A binder to this response regulator must suit a chemically mixed surface, where nonpolar side chains lie among charged groups and exposed backbone. Covering nonpolar atoms generally pays, but stripping water from a polar group is costly unless the binder supplies a new partner.

Target sequence: MSRVLVVDDDPDIVDLLRLRLELAGHTVRTASNGELGWEAILDEVPDLAVLDVSMPRLDGLSLTRRLRGHAETAGLPILVLTAAVQTADAENAIAAGATAYAKKPFSPKALALRVQAMLEDPGA

Starting nanobody (VHH): QVQLVESGGGLVQPGGSLRLSCAASGFKFSFYNMYWVRQAPGKGPEWLSHMYANGAYAKYTDSVKGRFTISRDNAKNTLYLQMNSLKPDDTAVYYCVARSMGLIPEKYWGQGTQVTVSS

Folding the sequences together gives this model.
Amino acid sequence: MSRVLVVDDDPDIVDLLRLRLELAGHTVRTASNGELGWEAILDEVPDLAVLDVSMPRLDGLSLTRRLRGHAETAGLPILVLTAAVQTADAENAIAAGATAYAKKPFSPKALALRVQAMLEDPGA
Amino acid sequence: QVQLVESGGGLVQPGGSLRLSCAASGFKFSFYNMYWVRQAPGKGPEWLSHMYANGAYAKYTDSVKGRFTISRDNAKNTLYLQMNSLKPDDTAVYYCVARSMGLIPEKYWGQGTQVTVSS
Repeated sequence: MSRVLVVDDDPDIVDLLRLRLELAGHTVRTASNGELGWEAILDEVPDLAVLDVSMPRLDGLSLTRRLRGHAETAGLPILVLTAAVQTADAENAIAAGATAYAKKPFSPKALALRVQAMLEDPGA
Repeated sequence: QVQLVESGGGLVQPGGSLRLSCAASGFKFSFYNMYWVRQAPGKGPEWLSHMYANGAYAKYTDSVKGRFTISRDNAKNTLYLQMNSLKPDDTAVYYCVARSMGLIPEKYWGQGTQVTVSS
């Protein structure tokens, strides 16, 4: 139904998110680092991106900033995954232009619901 | 206590303009994505536009794209909607909505302001 890109260098996270999001009816593409994520987005702009912050090559906040600076993706819904729990991490996600963030560890069910809400009704 | 207070609605003729304001208090405005939603008589809510917390990006539904402009002033804790080229179909109650960025988001609604577009 909707096209979701998941960018995370942890294969267990990628497999978990792909399973949950596909069960929810989304088409899921994946990338294992920020540069591959950027290439995948340029190839086909998704309806939503889930970006891990801590990735090799290009981290998730840097990728978020790049997407916001690119006209075709400037409005793309972006959910950022962070391991950090401090107020500064929320401020960094906001400054980079993220739509939403989730702290690790997260509930896969809650994440799938958040993604669905972001796709159907950004205010839901 | 959280409050979102819309203002600037009223009666206007077709082709006219209005500027809505939404004054926010009781939460850290700069941490919230902001939305304009309208509900016309007998219809469900229509999510018109949103702007991310940092203020850099905006999105619009097709029915208002090119006519309405969302903006925010994080220093004044205020969200705006500039509405130009108004049509009778724009008649509705307009709501300001704030949504936090977490996985289980906090969501706040204003009480709404009436916009009536009529000859």

All structures and binding changes here are computational predictions, not observations. Residues are numbered sequentially along each chain, not by an antibody scheme. Each mutant is made from, and compared with, the parent, meaning the best design so far. Replacements are always in the binder.

## Mutant 1: Y35I and P105E

In the binder's first loop, CDR1, Y35 rests against target G123, while P105 in CDR3 lies against target R114. With Y35I and P105E, the mutant ranks higher and becomes the parent.

I35 keeps the glycine contact, E105 forms a salt bridge with R114, and binder R99 now meets target D121. Charge pairing is a plausible source of the gain, though neither replacement is tested alone.

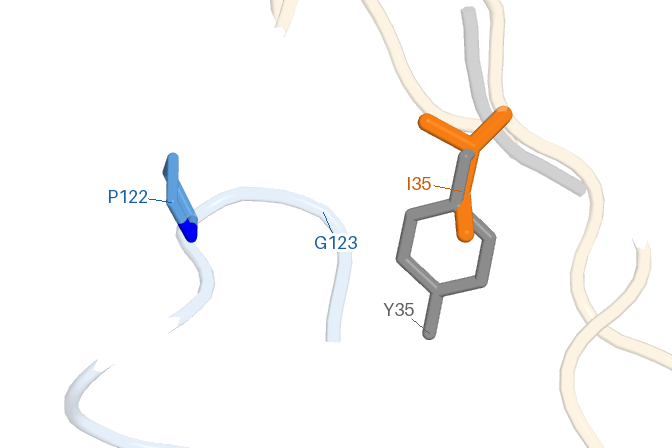
Y35I near target P122 and G123, with the old side chain gray, the new one orange and target residues blue. Here and below, any dashes link polar atoms that lie close in one sampled model; some don't hold up in repeat predictions, and the text doesn't count them.

## Mutant 2: Y57Q and S100Y

Y57Q replaces a CDR2 ring that leans on target A74, and S100Y enlarges a CDR3 residue whose backbone hydrogen-bonds to target R114. The modelled interaction gets weaker, so the parent stays.

Q57 lies against target R68, and Y100 keeps the backbone bond while adding a hydrogen bond to target Y101. Binder K59 reaches target G75, but binder Y52 loses its hold on target T99. The new contacts apparently fail to repay the disturbance in CDR2.

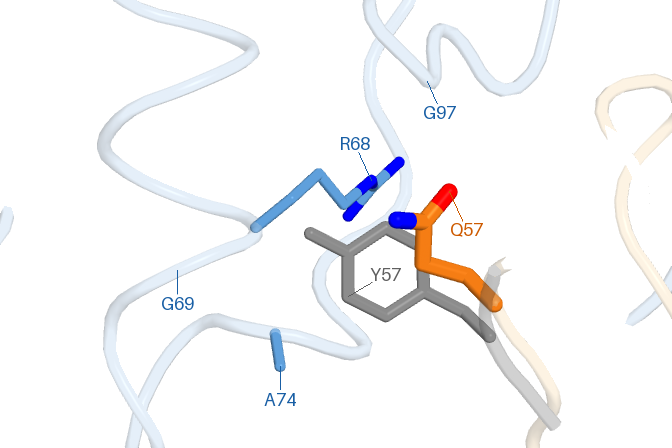
Y57Q with target R68, G69, A74 and G97.

## Mutant 3: Y52Q, Y57D and G102R

In CDR2, Y52 sits against target R68 and T99 and hydrogen-bonds to T99 and the G75 backbone, while Y57 touches target A74. In CDR3, the G102 backbone bonds to target R114. Together, Y52Q, Y57D and G102R are computed to be unfavorable and are dropped.

Q52 and D57 only graze the target. R102 keeps its backbone bond and meets target Y101, and binder K59 reaches target G75. Losing two aromatic faces probably outweighs these additions.

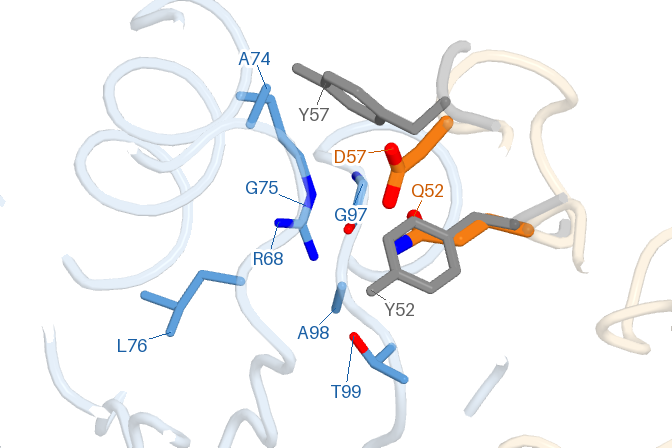
Y52Q and Y57D with target R68, A74, G75, G97 and T99.

## Mutant 4: F31R, A53G and Y57L

F31 in CDR1 covers A90, E91 and I94 on a target helix. In CDR2, A53 also touches I94, and Y57 touches target A74. The mutant carrying F31R, A53G and Y57L ranks lower and is set aside.

R31 touches I94 and forms a salt bridge with E91, but binder K28 loses its own bridge to that glutamate. G53 and L57 make little contact, and binder Y52 releases target T99. The design seems to trade one ion pair for another while giving up packing.

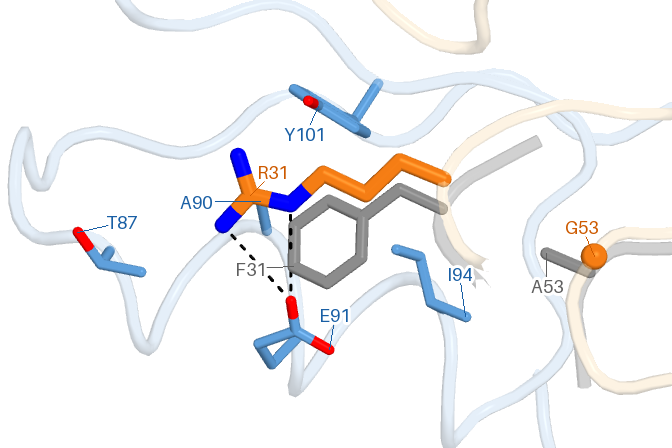
F31R and A53G with target T87, A90, E91, I94 and Y101.

## Mutant 5: G102T

G102T adds a side chain where the binder offers only a backbone hydrogen bond to target R114. The modelled interaction gets stronger, and T102 is carried forward.

Threonine preserves that bond and settles against target Y101, while neighboring binder M101 gains contact with target T99. This single replacement earns the credit. It likely fills space beside the ring, and its branched side chain may also restrain a loop that glycine leaves flexible.

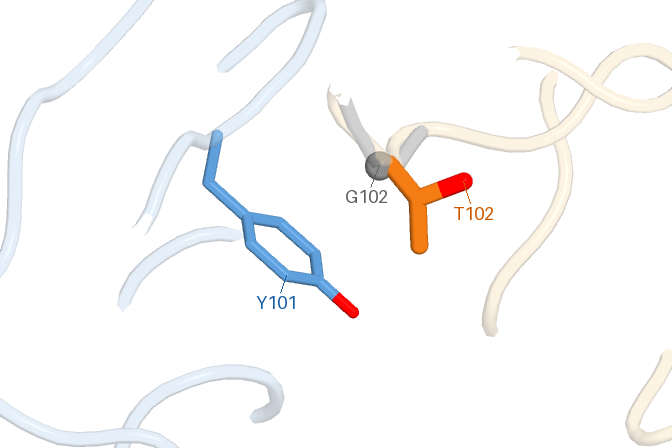
G102T beside target Y101.

## Mutant 6: L103M

L103 in CDR3 nestles among target A102, A110, L111 and R114, and its backbone pairs with that of target Y101. L103M is computed to be unfavorable, so leucine stays.

Methionine retains the three nonpolar neighbors but loses R114 and the backbone bond. Binder E105 gains target A117, while binder M101 loses target T99. Hydrophobicity alone appears insufficient: a flexible, unbranched chain may seat the backbone less well.

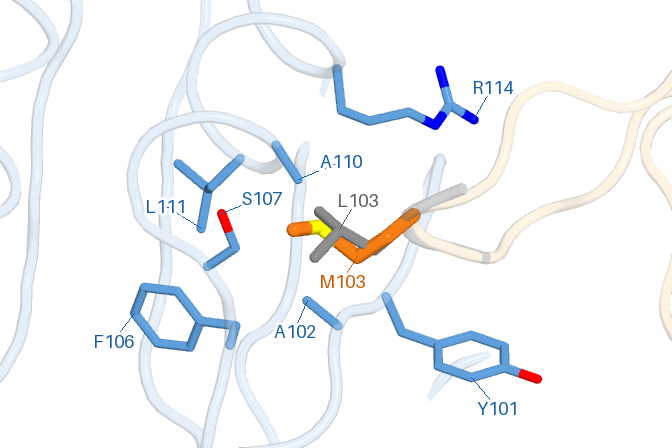
L103M with target Y101, A102, A110, L111 and R114.

## Mutant 7: F31A, N54D, Y57F and S100A

In this parent, F31 touches target T87, E91 and I94, and N54 lies against I94 and bonds to its backbone. Binder Y57 contacts target A74 and R68, bonding to the latter's backbone, and the binder's S100 backbone bonds to target R114. Combining F31A, N54D, Y57F and S100A gives a mutant that ranks far lower, and none is kept.

A31 and D54 scarcely reach I94. F57 lacks the hydrogen bond but rests on target A74 and G75, and binder A100 keeps its bond. Uncovering the helix around I94 is the likeliest cost, although the four effects cannot be separated.

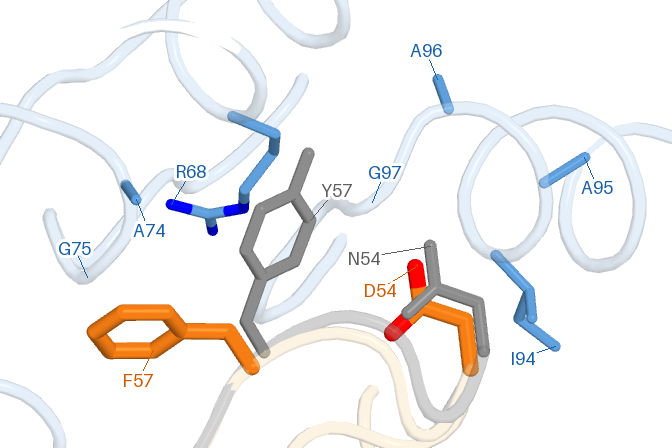
Y57F and N54D with target R68, A74, G75, I94 and G97.

## Mutant 8: K59A and L103T

K59A shortens a CDR2 lysine with no lasting target contact. L103T changes the leucine seated among target A102, A110, L111 and R114. The modelled interaction gets much weaker, and the parent stands.

A59 remains out of contact. T103 only brushes R114, losing the nonpolar packing and the backbone bond to target Y101. Binder E105 also loses its salt bridge, though binder H50 gains a bond to the target G123 backbone. Threonine is probably too small and polar for this patch.

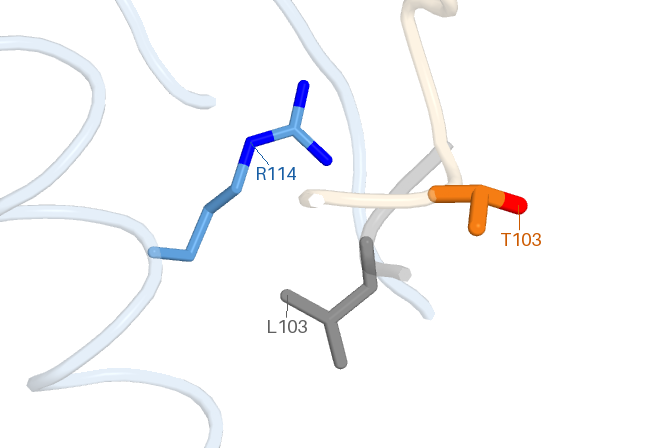
L103T near target R114, with the old binder laid onto the new pose.

## Mutant 9: I35Y, A56G, R99A and L103I

Binder I35 touches target G123, A56 in CDR2 has no stable partner, and L103 occupies the nonpolar patch. R99 in CDR3 forms a salt bridge with target D121 and contacts target A117 and A124, but sits near the like charge of target R114. The set I35Y, A56G, R99A and L103I is computed to be favorable, and all four enter the parent.

The restored Y35 hydrogen-bonds to D121, while G56 and A99 stay clear of the target. I103 loses R114 but keeps the backbone pairing and nonpolar neighbors. Binder H50, N54 and K59 gain bonds to the target backbone at G123, A95 and A124, respectively. Relieving charge repulsion while giving D121 another partner may explain the gain, but no replacement is isolated.

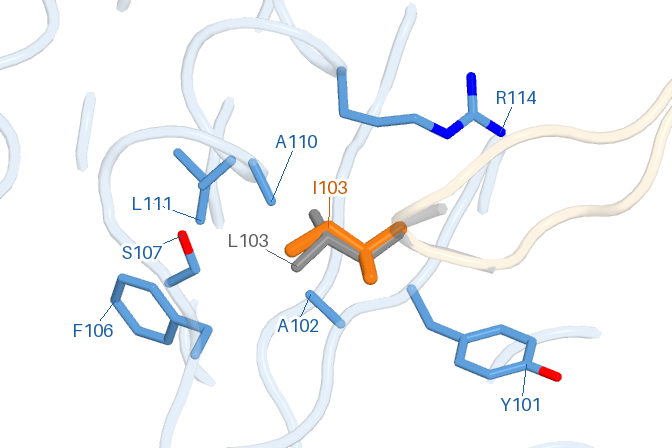
L103I with target Y101, A102, A110, L111 and R114.

## Mutant 10: Y52W

Y52W enlarges the CDR2 ring that lies against target R68 and T99 and hydrogen-bonds to target G75 and T99. This mutant ranks lower and is discarded.

Tryptophan touches all three residues but makes neither hydrogen bond, and binder N54 loses its bond to target A95. The bulkier ring may nudge the loop out of position.

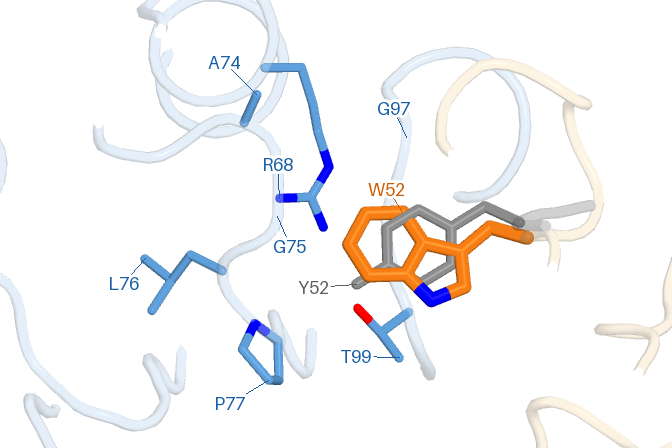
Y52W with target R68, G75, G97 and T99.

## Mutant 11: N54H and Y57N

Binder N54 bonds to the backbone of target I94 and A95, and binder Y57 covers target A74 and G75. With N54H and Y57N, the modelled interaction becomes far weaker, so neither is retained.

H54 shifts to target R68 and G97, abandoning both bonds. N57 gains a bond to the A74 backbone, but binder Y52 loses its hydrogen bonds. The compact amide at 54 may fit the helix end in a way histidine cannot, though losing the ring at 57 could also matter.

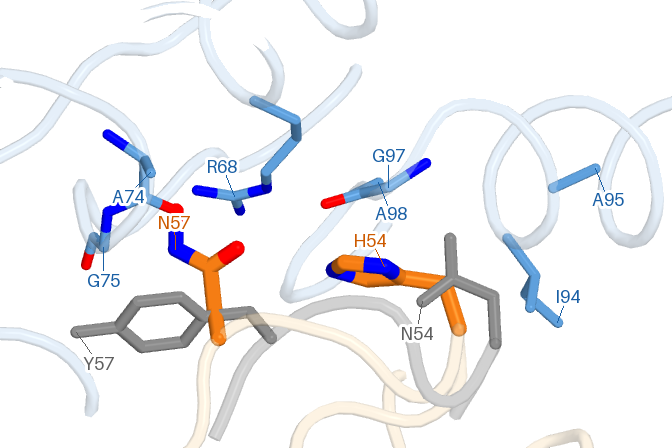
N54H and Y57N with target R68, A74, G75, I94, A95 and G97.

## Mutant 12: A58T

A58T alters a CDR2 residue that has no persistent contact with the target. The ranking is essentially unchanged, and the parent is kept.

T58 likewise stays off the target. Binder framework residue W47 gains contact with target G123, while binder Y52 loses its bond to target G75. These shifts may be minor or may cancel.

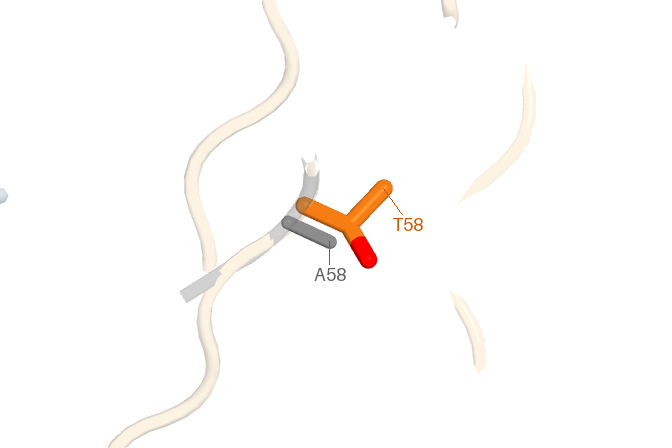
A58T, with no target residue close enough to draw.

## Mutant 13: N33H, Y52F and A58T

N33 in CDR1 bonds to the backbone of target T99. Binder Y52 engages target R68, G75 and T99, and A58 has no partner. With N33H, Y52F and A58T, the design ranks higher and takes over as parent.

H33 keeps the bond and adds packing against T99, which binder M101 no longer touches. F52 lies against target R68 and G97 without hydrogen bonds. Binder W47 meets target G123, and binder K107 forms a salt bridge with target D121. Since A58T alone is neutral, the other two probably matter more. The hydroxyl at 52 appears dispensable here, suggesting that tryptophan's difficulty is one of shape.

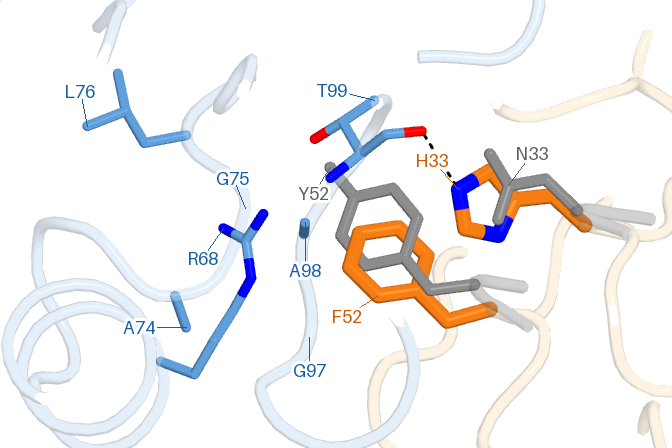
Y52F and N33H with target R68, G75, G97 and T99.

## Mutant 14: K28Y and Y35V

Both replacements fall in CDR1, where K28 pairs with target E91, and Y35 bonds to target D121 and touches target G123. K28Y with Y35V is computed to be strongly unfavorable, leaving the parent in place.

Neither new residue holds a contact, and binder K59 lets go of target A124. Losses at two separate parts of the site probably add up. An earlier improvement has isoleucine at 35, so the missing tyrosine alone may not explain the drop.

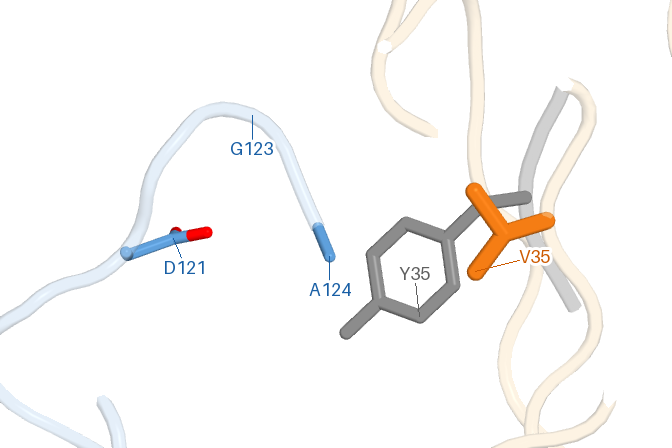
Y35V with target D121, G123 and A124.

## Mutant 15: F31Y, F52Y and I103T

Binder F31 covers target A90, E91 and I94, F52 meets target R68 and G97, and I103 fills the nonpolar patch. F31Y, F52Y and I103T each introduce a hydroxyl. The mutant ranks far lower and is not adopted.

Y31 and Y52 hydrogen-bond to target E91 and T99, respectively. T103, however, loses the patch and the backbone pairing, and binder S100 and E105 lose contacts with target R114. Threonine at 103 is the likely culprit because it appears in two large losses, although never alone.

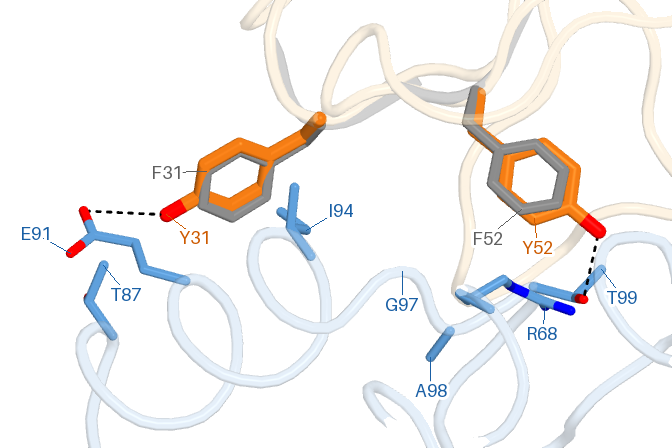
F31Y and F52Y with target R68, E91, I94, G97 and T99.

## What the predictions favor

The best design is mutant 13, which ranks far higher than the start and has a confidently predicted interface. It carries N33H, Y52F, A56G, A58T, R99A, G102T, L103I and P105E, with position 35 back at tyrosine.

Final sequence: QVQLVESGGGLVQPGGSLRLSCAASGFKFSFYHMYWVRQAPGKGPEWLSHMFANGGYTKYTDSVKGRFTISRDNAKNTLYLQMNSLKPDDTAVYYCVAASMTIIEEKYWGQGTQVTVSS

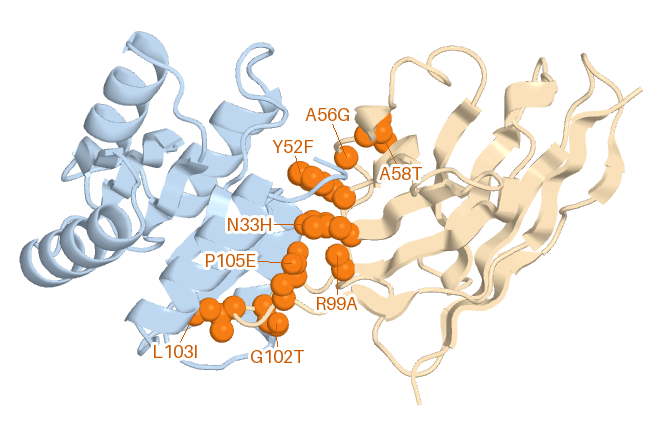
The final complex, with the target pale blue, the binder pale orange and side chains that differ from the start as orange spheres.

The predictions favor a CDR3 whose M101 and I103 pair with the backbone of target Y101. Binder position 103 suits a branched nonpolar side chain, leucine or isoleucine, against target A102, A110 and L111. Threonine at binder 102 is the only gain shown in isolation. Near target R114, the favored designs have glutamate at binder 105 and alanine in place of arginine at 99, although E105 ends up packing there without its salt bridge.

Around this core, the evidence comes mostly from combined replacements. It favors binder F31 and N54 at target I94, H33 at target T99, a single aromatic ring at binder 52 and tyrosine at 57. The target's acids find partners too, E91 in binder K28 and D121 in binder Y35 and K107. The models argue against methionine or threonine at 103, tryptophan at 52, and giving up fitted nonpolar packing for an extra hydrogen bond or ion pair.